# Side-chain swaps in a minibinder against a bacterial GCN5 N-acetyltransferase

The target is a bacterial GCN5 N-acetyltransferase, or possibly one domain of it: MYSIEIKAITEIDQQQIDEIMALSAQIPEFDSGYQKQEFERRLTGNACLLLLAFVEGELAGFKLGYALDEQCFYSWLGGVLPDYRSLGLARSMLEAQERWATQAGYKQIQVKTRNQFRSMLNMLISHQYQVVDFRAEPGHIADNRLYLEKSMY

The starting design is a 90-residue minibinder: NDQDDSPEGKRRRKREVAEEYLEDLKRGEAGTVIRVYAPGASSSDIPVAVERTNLLELRRKDPKRFREFLKVLKKLMGEFFDEVLNYLNN

Folding the sequences together gives this model.
Amino acid sequence: MYSIEIKAITEIDQQQIDEIMALSAQIPEFDSGYQKQEFERRLTGNACLLLLAFVEGELAGFKLGYALDEQCFYSWLGGVLPDYRSLGLARSMLEAQERWATQAGYKQIQVKTRNQFRSMLNMLISHQYQVVDFRAEPGHIADNRLYLEKSMY
Amino acid sequence: NDQDDSPEGKRRRKREVAEEYLEDLKRGEAGTVIRVYAPGASSSDIPVAVERTNLLELRRKDPKRFREFLKVLKKLMGEFFDEVLNYLNN
């Protein structure tokens, strides 16, 4: 039996931020160079959830979000290394995030993505997320930003 | 049980994964298990969710995903994948 563990962390330390940054450098869909200060700016003072996916002990993916307020949880960053896709990691982390957010009392999860990320969009739609807005990028339709929400009742 | 990140340690871990997986195949139990843990829990604690996927069932029900899964197995087992593949083909 091939062992996968998804671990949940609510008190995120600097080592975990370093690991996420190193992992993100290996995920082609991540083209932003977030600095450590951006993580502190977004996470400090907010309830957070970091999910880490390990395949036979090797870190293969993550999903990170934080509270916008007492009712809304924001799924900020997430990804799976290309070599570990097809194992259900992204889906399992999405479902784990949803379970945690419901148990923590949030009424809504918000997420943003770009039009070109079809696999993520398909996963969100199949989990009953709804597109509630978008921001066009003239001449670059693939970069249109999609805003999605899911009610947790 | 190997925490050695040297090439020799990584190779040994790949062999151990492949050998264990081959034994699971012989028992009809090969696949994946995903264990999801609550905040603050360790691997020795009870997971909040467990998901199992049987490899032979995946081959029957979703051949495209099965082929993608084989690519992951090859990545994880490296040179030791061939024996597993030979068993799957017979």

The site centres on the target's N-terminal strand, Tyr2 to Ala8. Binder residues Gly31, Val33, Arg35 and Tyr37 pair with this strand through backbone hydrogen bonds. The binder's first helix meets target Met1 and Tyr2, while its third helix lies against the target loop from Asp83 to Leu87.

All structures and outcomes here are computed, and none is measured. Each trial alters the best design so far, called the parent, and is compared with it.

## Ile34 to Phe and Lys75 to Tyr

Swapping binder Ile34 to Phe and Lys75 to Tyr is expected to lower affinity. In the pairing strand, Ile34 rests against target Ile4, Ile6 and Ser92, whereas Phe leaves Ile6 and reaches Gly88 and Leu89. In the third helix, Tyr75 touches target Asp83 and Tyr84 but lacks the charge for lysine's salt bridge to Asp83. Either loss could matter, and the parent stays.

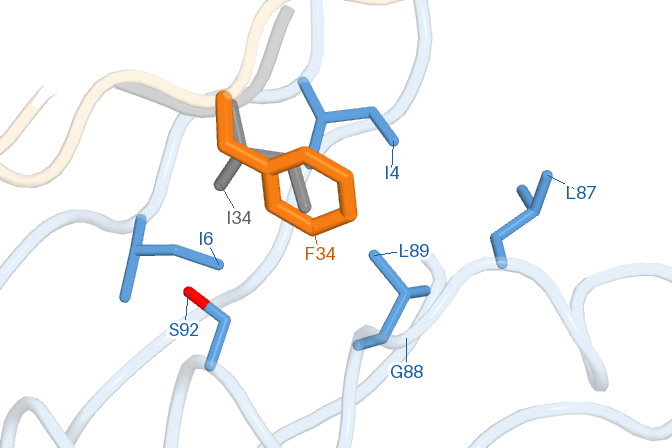
Ile34 to Phe near target Ile4, Ile6 and Ser92, with the old side chain gray, the new one orange and target residues blue. The close-ups each come from a single predicted structure, whose polar contacts are dashed; the discussion ignores those that don't recur across predictions.

## Val36 to Tyr and Arg52 to Met

Consider Val36 to Tyr with Arg52 to Met, a pair predicted to hurt binding badly. In the parent, Val36 lies against target Ile6, and Arg52, in the binder's second strand, grazes target Met1. The variant cannot be placed reliably and is dropped. Tyrosine may be too large for the space valine fills, although neither swap is tested alone.

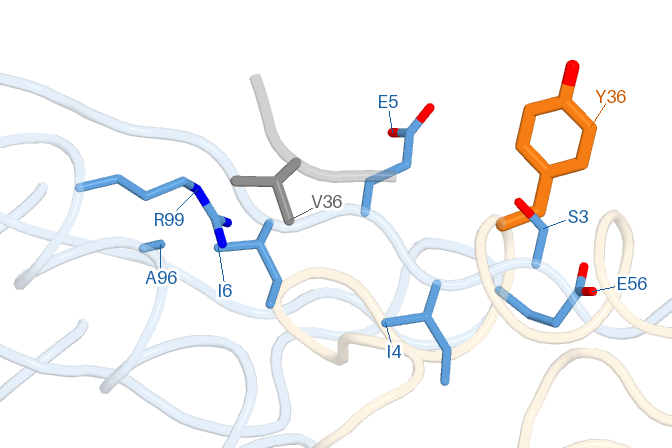
Val36 to Tyr, laid onto the parent's pose, near target Ile4, Ile6 and Ala96.

## Pro39 to Trp and Ala49 to Asp

Changing Pro39 to Trp and Ala49 to Asp seems, in the model, to do considerable harm. Trp39 keeps the loop proline's contacts with target Ala8, Thr10 and Trp100. In the second strand, Asp49 forms a salt bridge with target Arg99, which alanine hardly reaches. These contacts do not explain the decline, though losing proline's rigidity may contribute. Neither swap is kept.

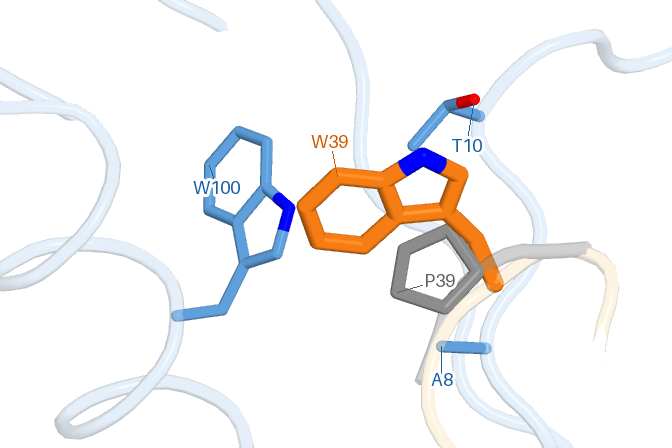
Pro39 to Trp beside target Ala8, Thr10 and Trp100.

## Arg35 to Ile

For Arg35 to Ile, the prediction is that binding goes down. The strand's backbone hydrogen bonds to target Ile4 and Ile6 persist, while target Glu5 exchanges a hydrogen bond with binder Ser43 for one with Tyr37. So small a rearrangement offers no clear cause. Arg35 is retained.

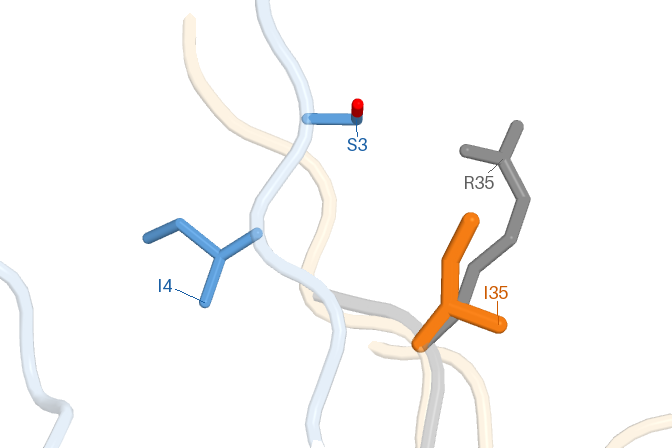
Arg35 to Ile beside target Ser3 and Ile4.

## Thr32 to Met and Ile34 to Ser

Swapping Thr32 to Met and Ile34 to Ser is expected to leave affinity about intact. Threonine's packing against target Tyr2 gives way to glancing contacts with Met1, Tyr2, Ile4 and Leu87. The small Ser34 keeps target Ile4 but loses Ile6 and Ser92. The thinner packing carries no evident penalty, which the contacts leave unexplained, and the parent is unchanged.

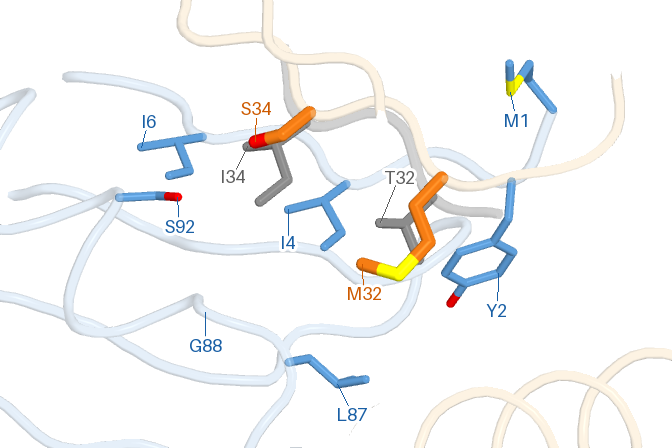
Thr32 to Met and Ile34 to Ser near target Tyr2, Ile4, Ile6 and Leu87.

## Gly31 to Ile and Ile34 to Ser

Take Gly31 to Ile with Ile34 to Ser, which greatly weakens predicted binding. The binder adopts a different pose in which neither position holds a lasting contact, and Gly31's backbone bond to target Tyr2 is gone. Because Ser34 is tolerated beside Met32, the loop may need glycine's conformational freedom at position 31, but that swap is not isolated. The pair is discarded.

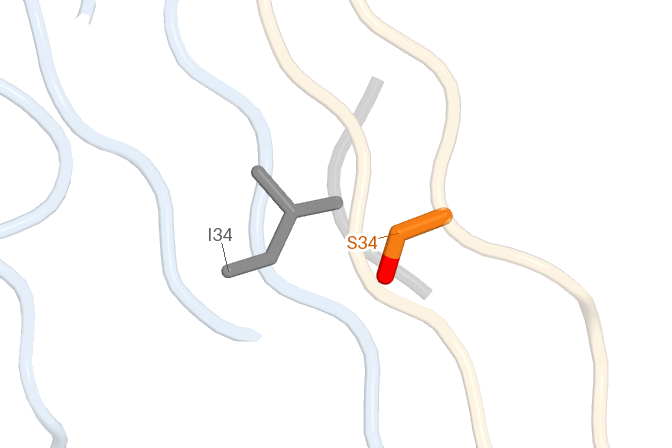
Ile34 to Ser, with the parent laid onto the new pose and no target residue close enough to draw.

## Tyr37 to Leu and Ala38 to Leu

The change of Tyr37 to Leu and Ala38 to Leu appears to hurt modelled binding severely. In the parent, Tyr37 lies against target Glu5 and bonds to the backbone of Ile6, while Ala38, in the following loop, brushes target Ala8. No dependable pose emerges for the variant, which is set aside. Losing the ring or adding bulk beside it might unsettle this end of the pairing.

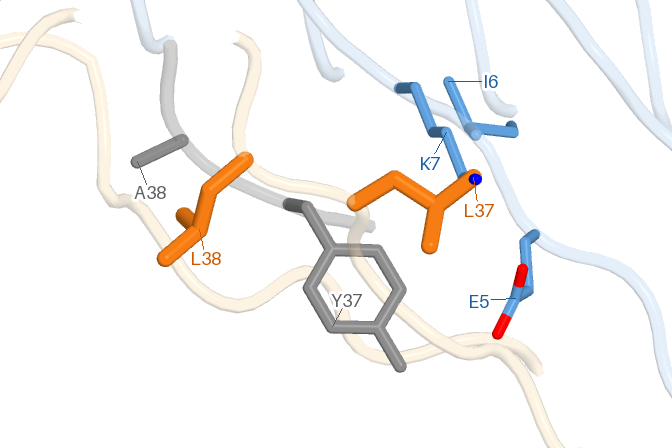
Tyr37 to Leu and Ala38 to Leu, laid onto the parent's pose, beside target Glu5, Ile6 and Lys7.

## Glu51 to Phe and Arg65 to Phe

With Glu51 to Phe and Arg65 to Phe, computed binding is down. Second-strand Glu51 makes a salt bridge to target Arg91 and a hydrogen bond to Ser92, whereas Phe only skims that helix. Third-helix Arg65 bonds to the backbone of target Ser86, which Phe can merely lean against. The lost polar bonds plausibly outweigh any relief from removing a negative charge near target Glu95. The parent stands.

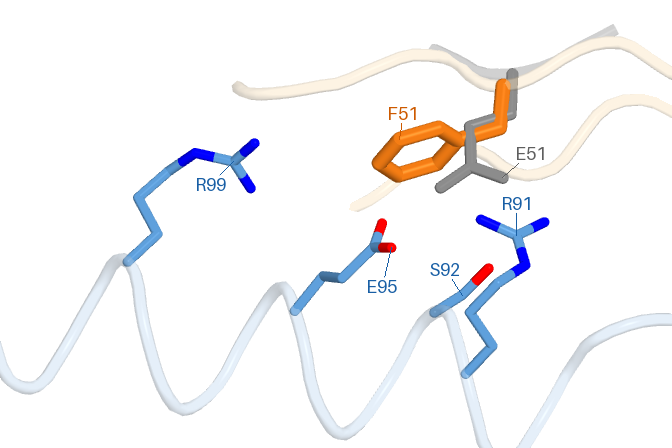
Glu51 to Phe facing target Arg91, Ser92, Glu95 and Arg99.

## Ile34 to Phe

On its own, Ile34 to Phe is expected to lower affinity. The ring again trades target Ile6 for Gly88 and Leu89, and new hydrogen bonds elsewhere, to target Ser3, Glu5 and Leu87, do not compensate. This suggests that an aromatic ring fits poorly between the target's strand and helix. Ile34 stays.

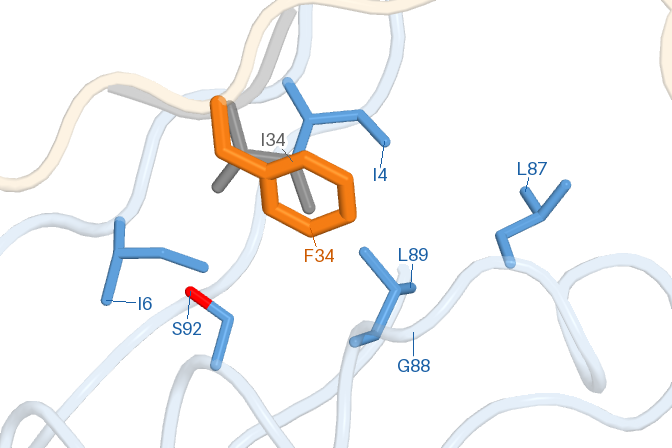
Ile34 to Phe among target Ile4, Ile6, Gly88, Leu89 and Ser92.

## Thr32 to His and Asn90 to Gln

Consider Thr32 to His with Asn90 to Gln, which is predicted to help binding. His32 keeps the contact with target Tyr2, extends to Ile4 and Leu87, and hydrogen-bonds to the Leu87 backbone. Binder Arg35 also gains a bond to target Ser3. Position 90 has no stable target contact in either form, so histidine, with its flat face and polar nitrogens, is the likelier contributor, though untested alone. Both swaps enter the parent.

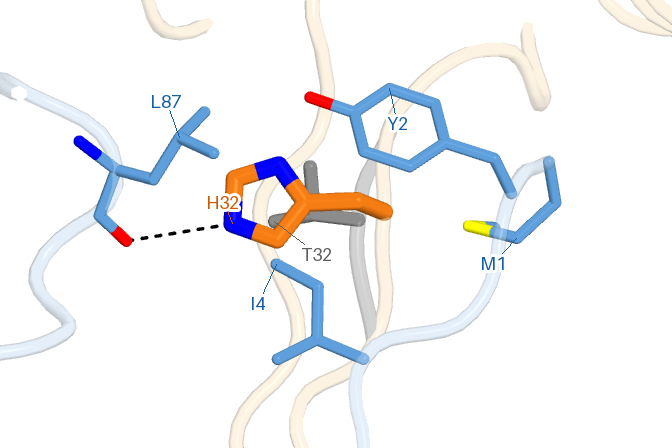
Thr32 to His among target Met1, Tyr2, Ile4 and Leu87.

## Val33 to Pro and Glu51 to Thr

Changing Val33 to Pro and Glu51 to Thr seems to damage predicted binding heavily. Val33 makes backbone hydrogen bonds with target Tyr2 and Ile4, and proline lacks the amide hydrogen that such pairing uses. Threonine, being neutral, cannot keep the salt bridge to target Arg91. Either could explain why the variant finds no reliable placement, and both are dropped.

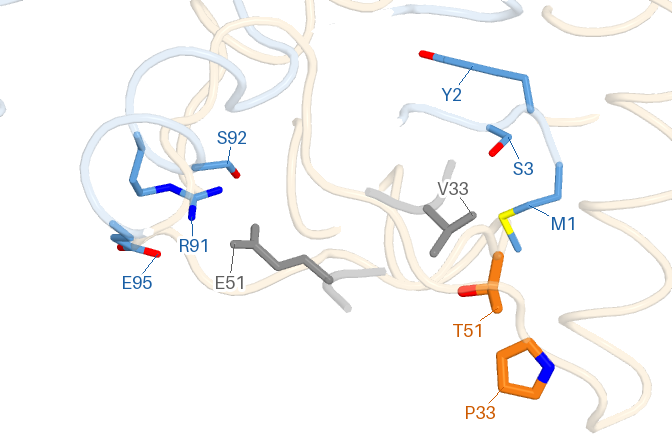
Val33 to Pro and Glu51 to Thr, laid onto the parent's pose, near target Tyr2, Ser3 and Arg91.

## Leu73 to Met

For Leu73 to Met, the prediction is that binding goes up. Both side chains reach from the third helix to target Tyr2, so the differences lie nearby. Binder Val17 gains contact with target Tyr2, Tyr37 with Glu5 and Leu76 with Asp83, while some packing against target Met1 and Ile4 lapses. Flexible methionine may let its neighbours settle more favorably. The swap is carried forward.

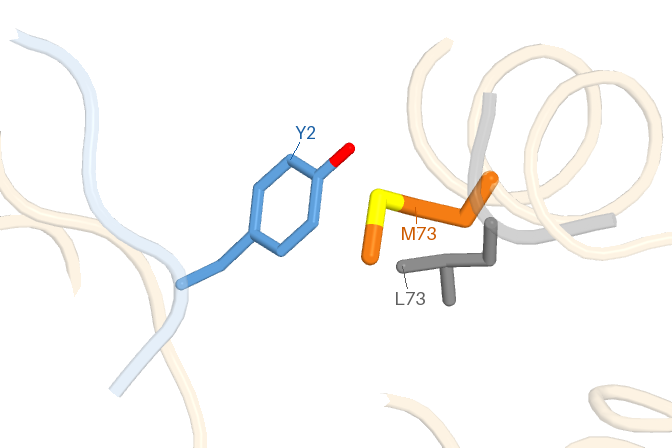
Leu73 to Met beside target Tyr2.

## Ile34 to Tyr and Arg35 to Tyr

Swapping Ile34 to Tyr and Arg35 to Tyr is expected to lower affinity sharply. Tyr34 bonds to the backbone of target Leu87 but, like Phe, gives up Ile6. Tyr35 preserves the strand pairing and adds contact with target Glu5. The result fits the earlier costs of a ring at 34 and of losing Arg35, without dividing the effect between them. The parent is retained.

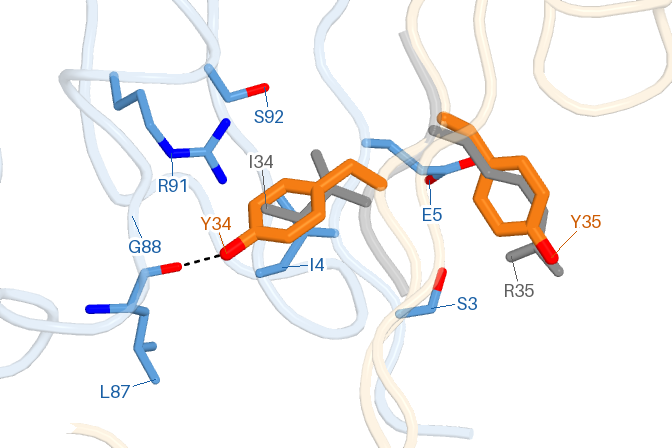
Ile34 to Tyr and Arg35 to Tyr near target Ile4, Glu5, Leu87 and Ser92.

## Val17 to Leu and Phe69 to Glu

Take Val17 to Leu with Phe69 to Glu, which improves modelled binding. In the first helix, Leu17 meets target Tyr2 and Glu56, as valine does. In the third, Glu69 gives up phenylalanine's contact with target Leu87 to touch and hydrogen-bond to Tyr2. Binder His32 also bonds to that tyrosine, while Met73 draws back from it. Supplying Tyr2 with polar partners may be the benefit, although the larger leucine could contribute. Both swaps join the parent.

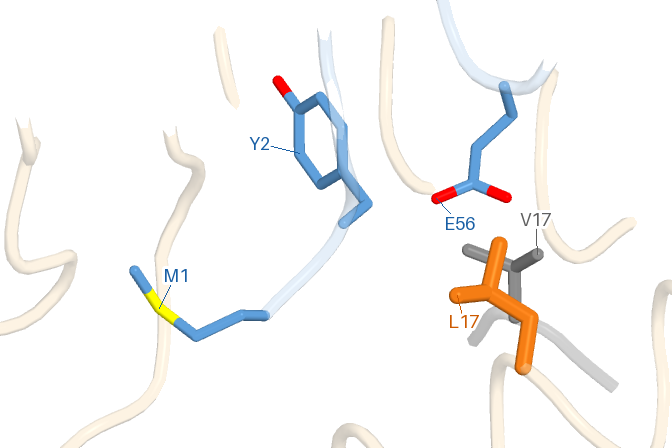
Val17 to Leu near target Met1, Tyr2 and Glu56.

## Glu69 to Met and Met73 to Phe

The change of Glu69 to Met and Met73 to Phe appears to cost much of the predicted affinity. Met69 turns to target Leu87, and Tyr2 loses its hydrogen bonds from both Glu69 and His32. Phe73 presses against Tyr2 but has no polar group to replace them. Lost bonding or crowding by the ring could be responsible, and neither swap is kept.

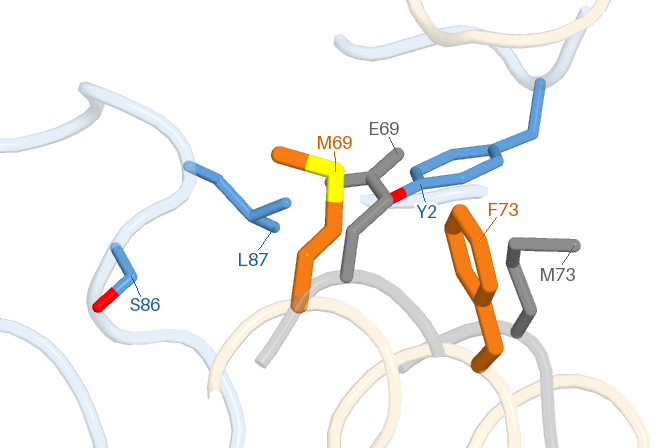
Glu69 to Met and Met73 to Phe near target Tyr2, Ser86 and Leu87.

## The resulting design and the target's preferences

The best design carries Val17 to Leu, Thr32 to His, Phe69 to Glu, Leu73 to Met and Asn90 to Gln. Its interface is modelled with confidence, and it is predicted to bind far better than the start.

Its sequence is: NDQDDSPEGKRRRKRELAEEYLEDLKRGEAGHVIRVYAPGASSSDIPVAVERTNLLELRRKDPKRFREELKVMKKLMGEFFDEVLNYLNQ

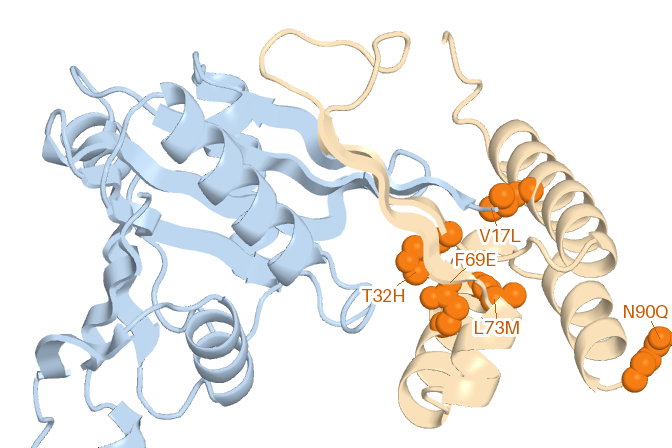
The whole final complex, with the target pale blue, the binder pale orange and side chains that differ from the start as orange spheres.

The predictions favor an intact backbone pairing between binder positions 31 to 37 and target Tyr2, Ile4 and Ile6. Along this stretch they favor keeping Gly31, Val33, Arg35, Val36 and Tyr37, with histidine at 32 and a non-aromatic residue such as isoleucine at 34. Target Tyr2 appears best served by packing from binder Leu17, Tyr21, Val72 and Leu76, hydrogen bonds from His32 and Glu69, and a flexible Met73 nearby. Further out, the favored designs keep Glu51 opposite target Arg91, Lys75 opposite Asp83 and Arg65 at the Ser86 backbone.

The predictions argue most directly against Phe at 34 and Ile at 35, each tested alone. On the less specific evidence of paired swaps, they also discourage proline within the pairing strand, added bulk at 31, 36, 38 or 39, and nonpolar replacements for the side chains that hydrogen-bond to target Tyr2 or pair with the target's charges.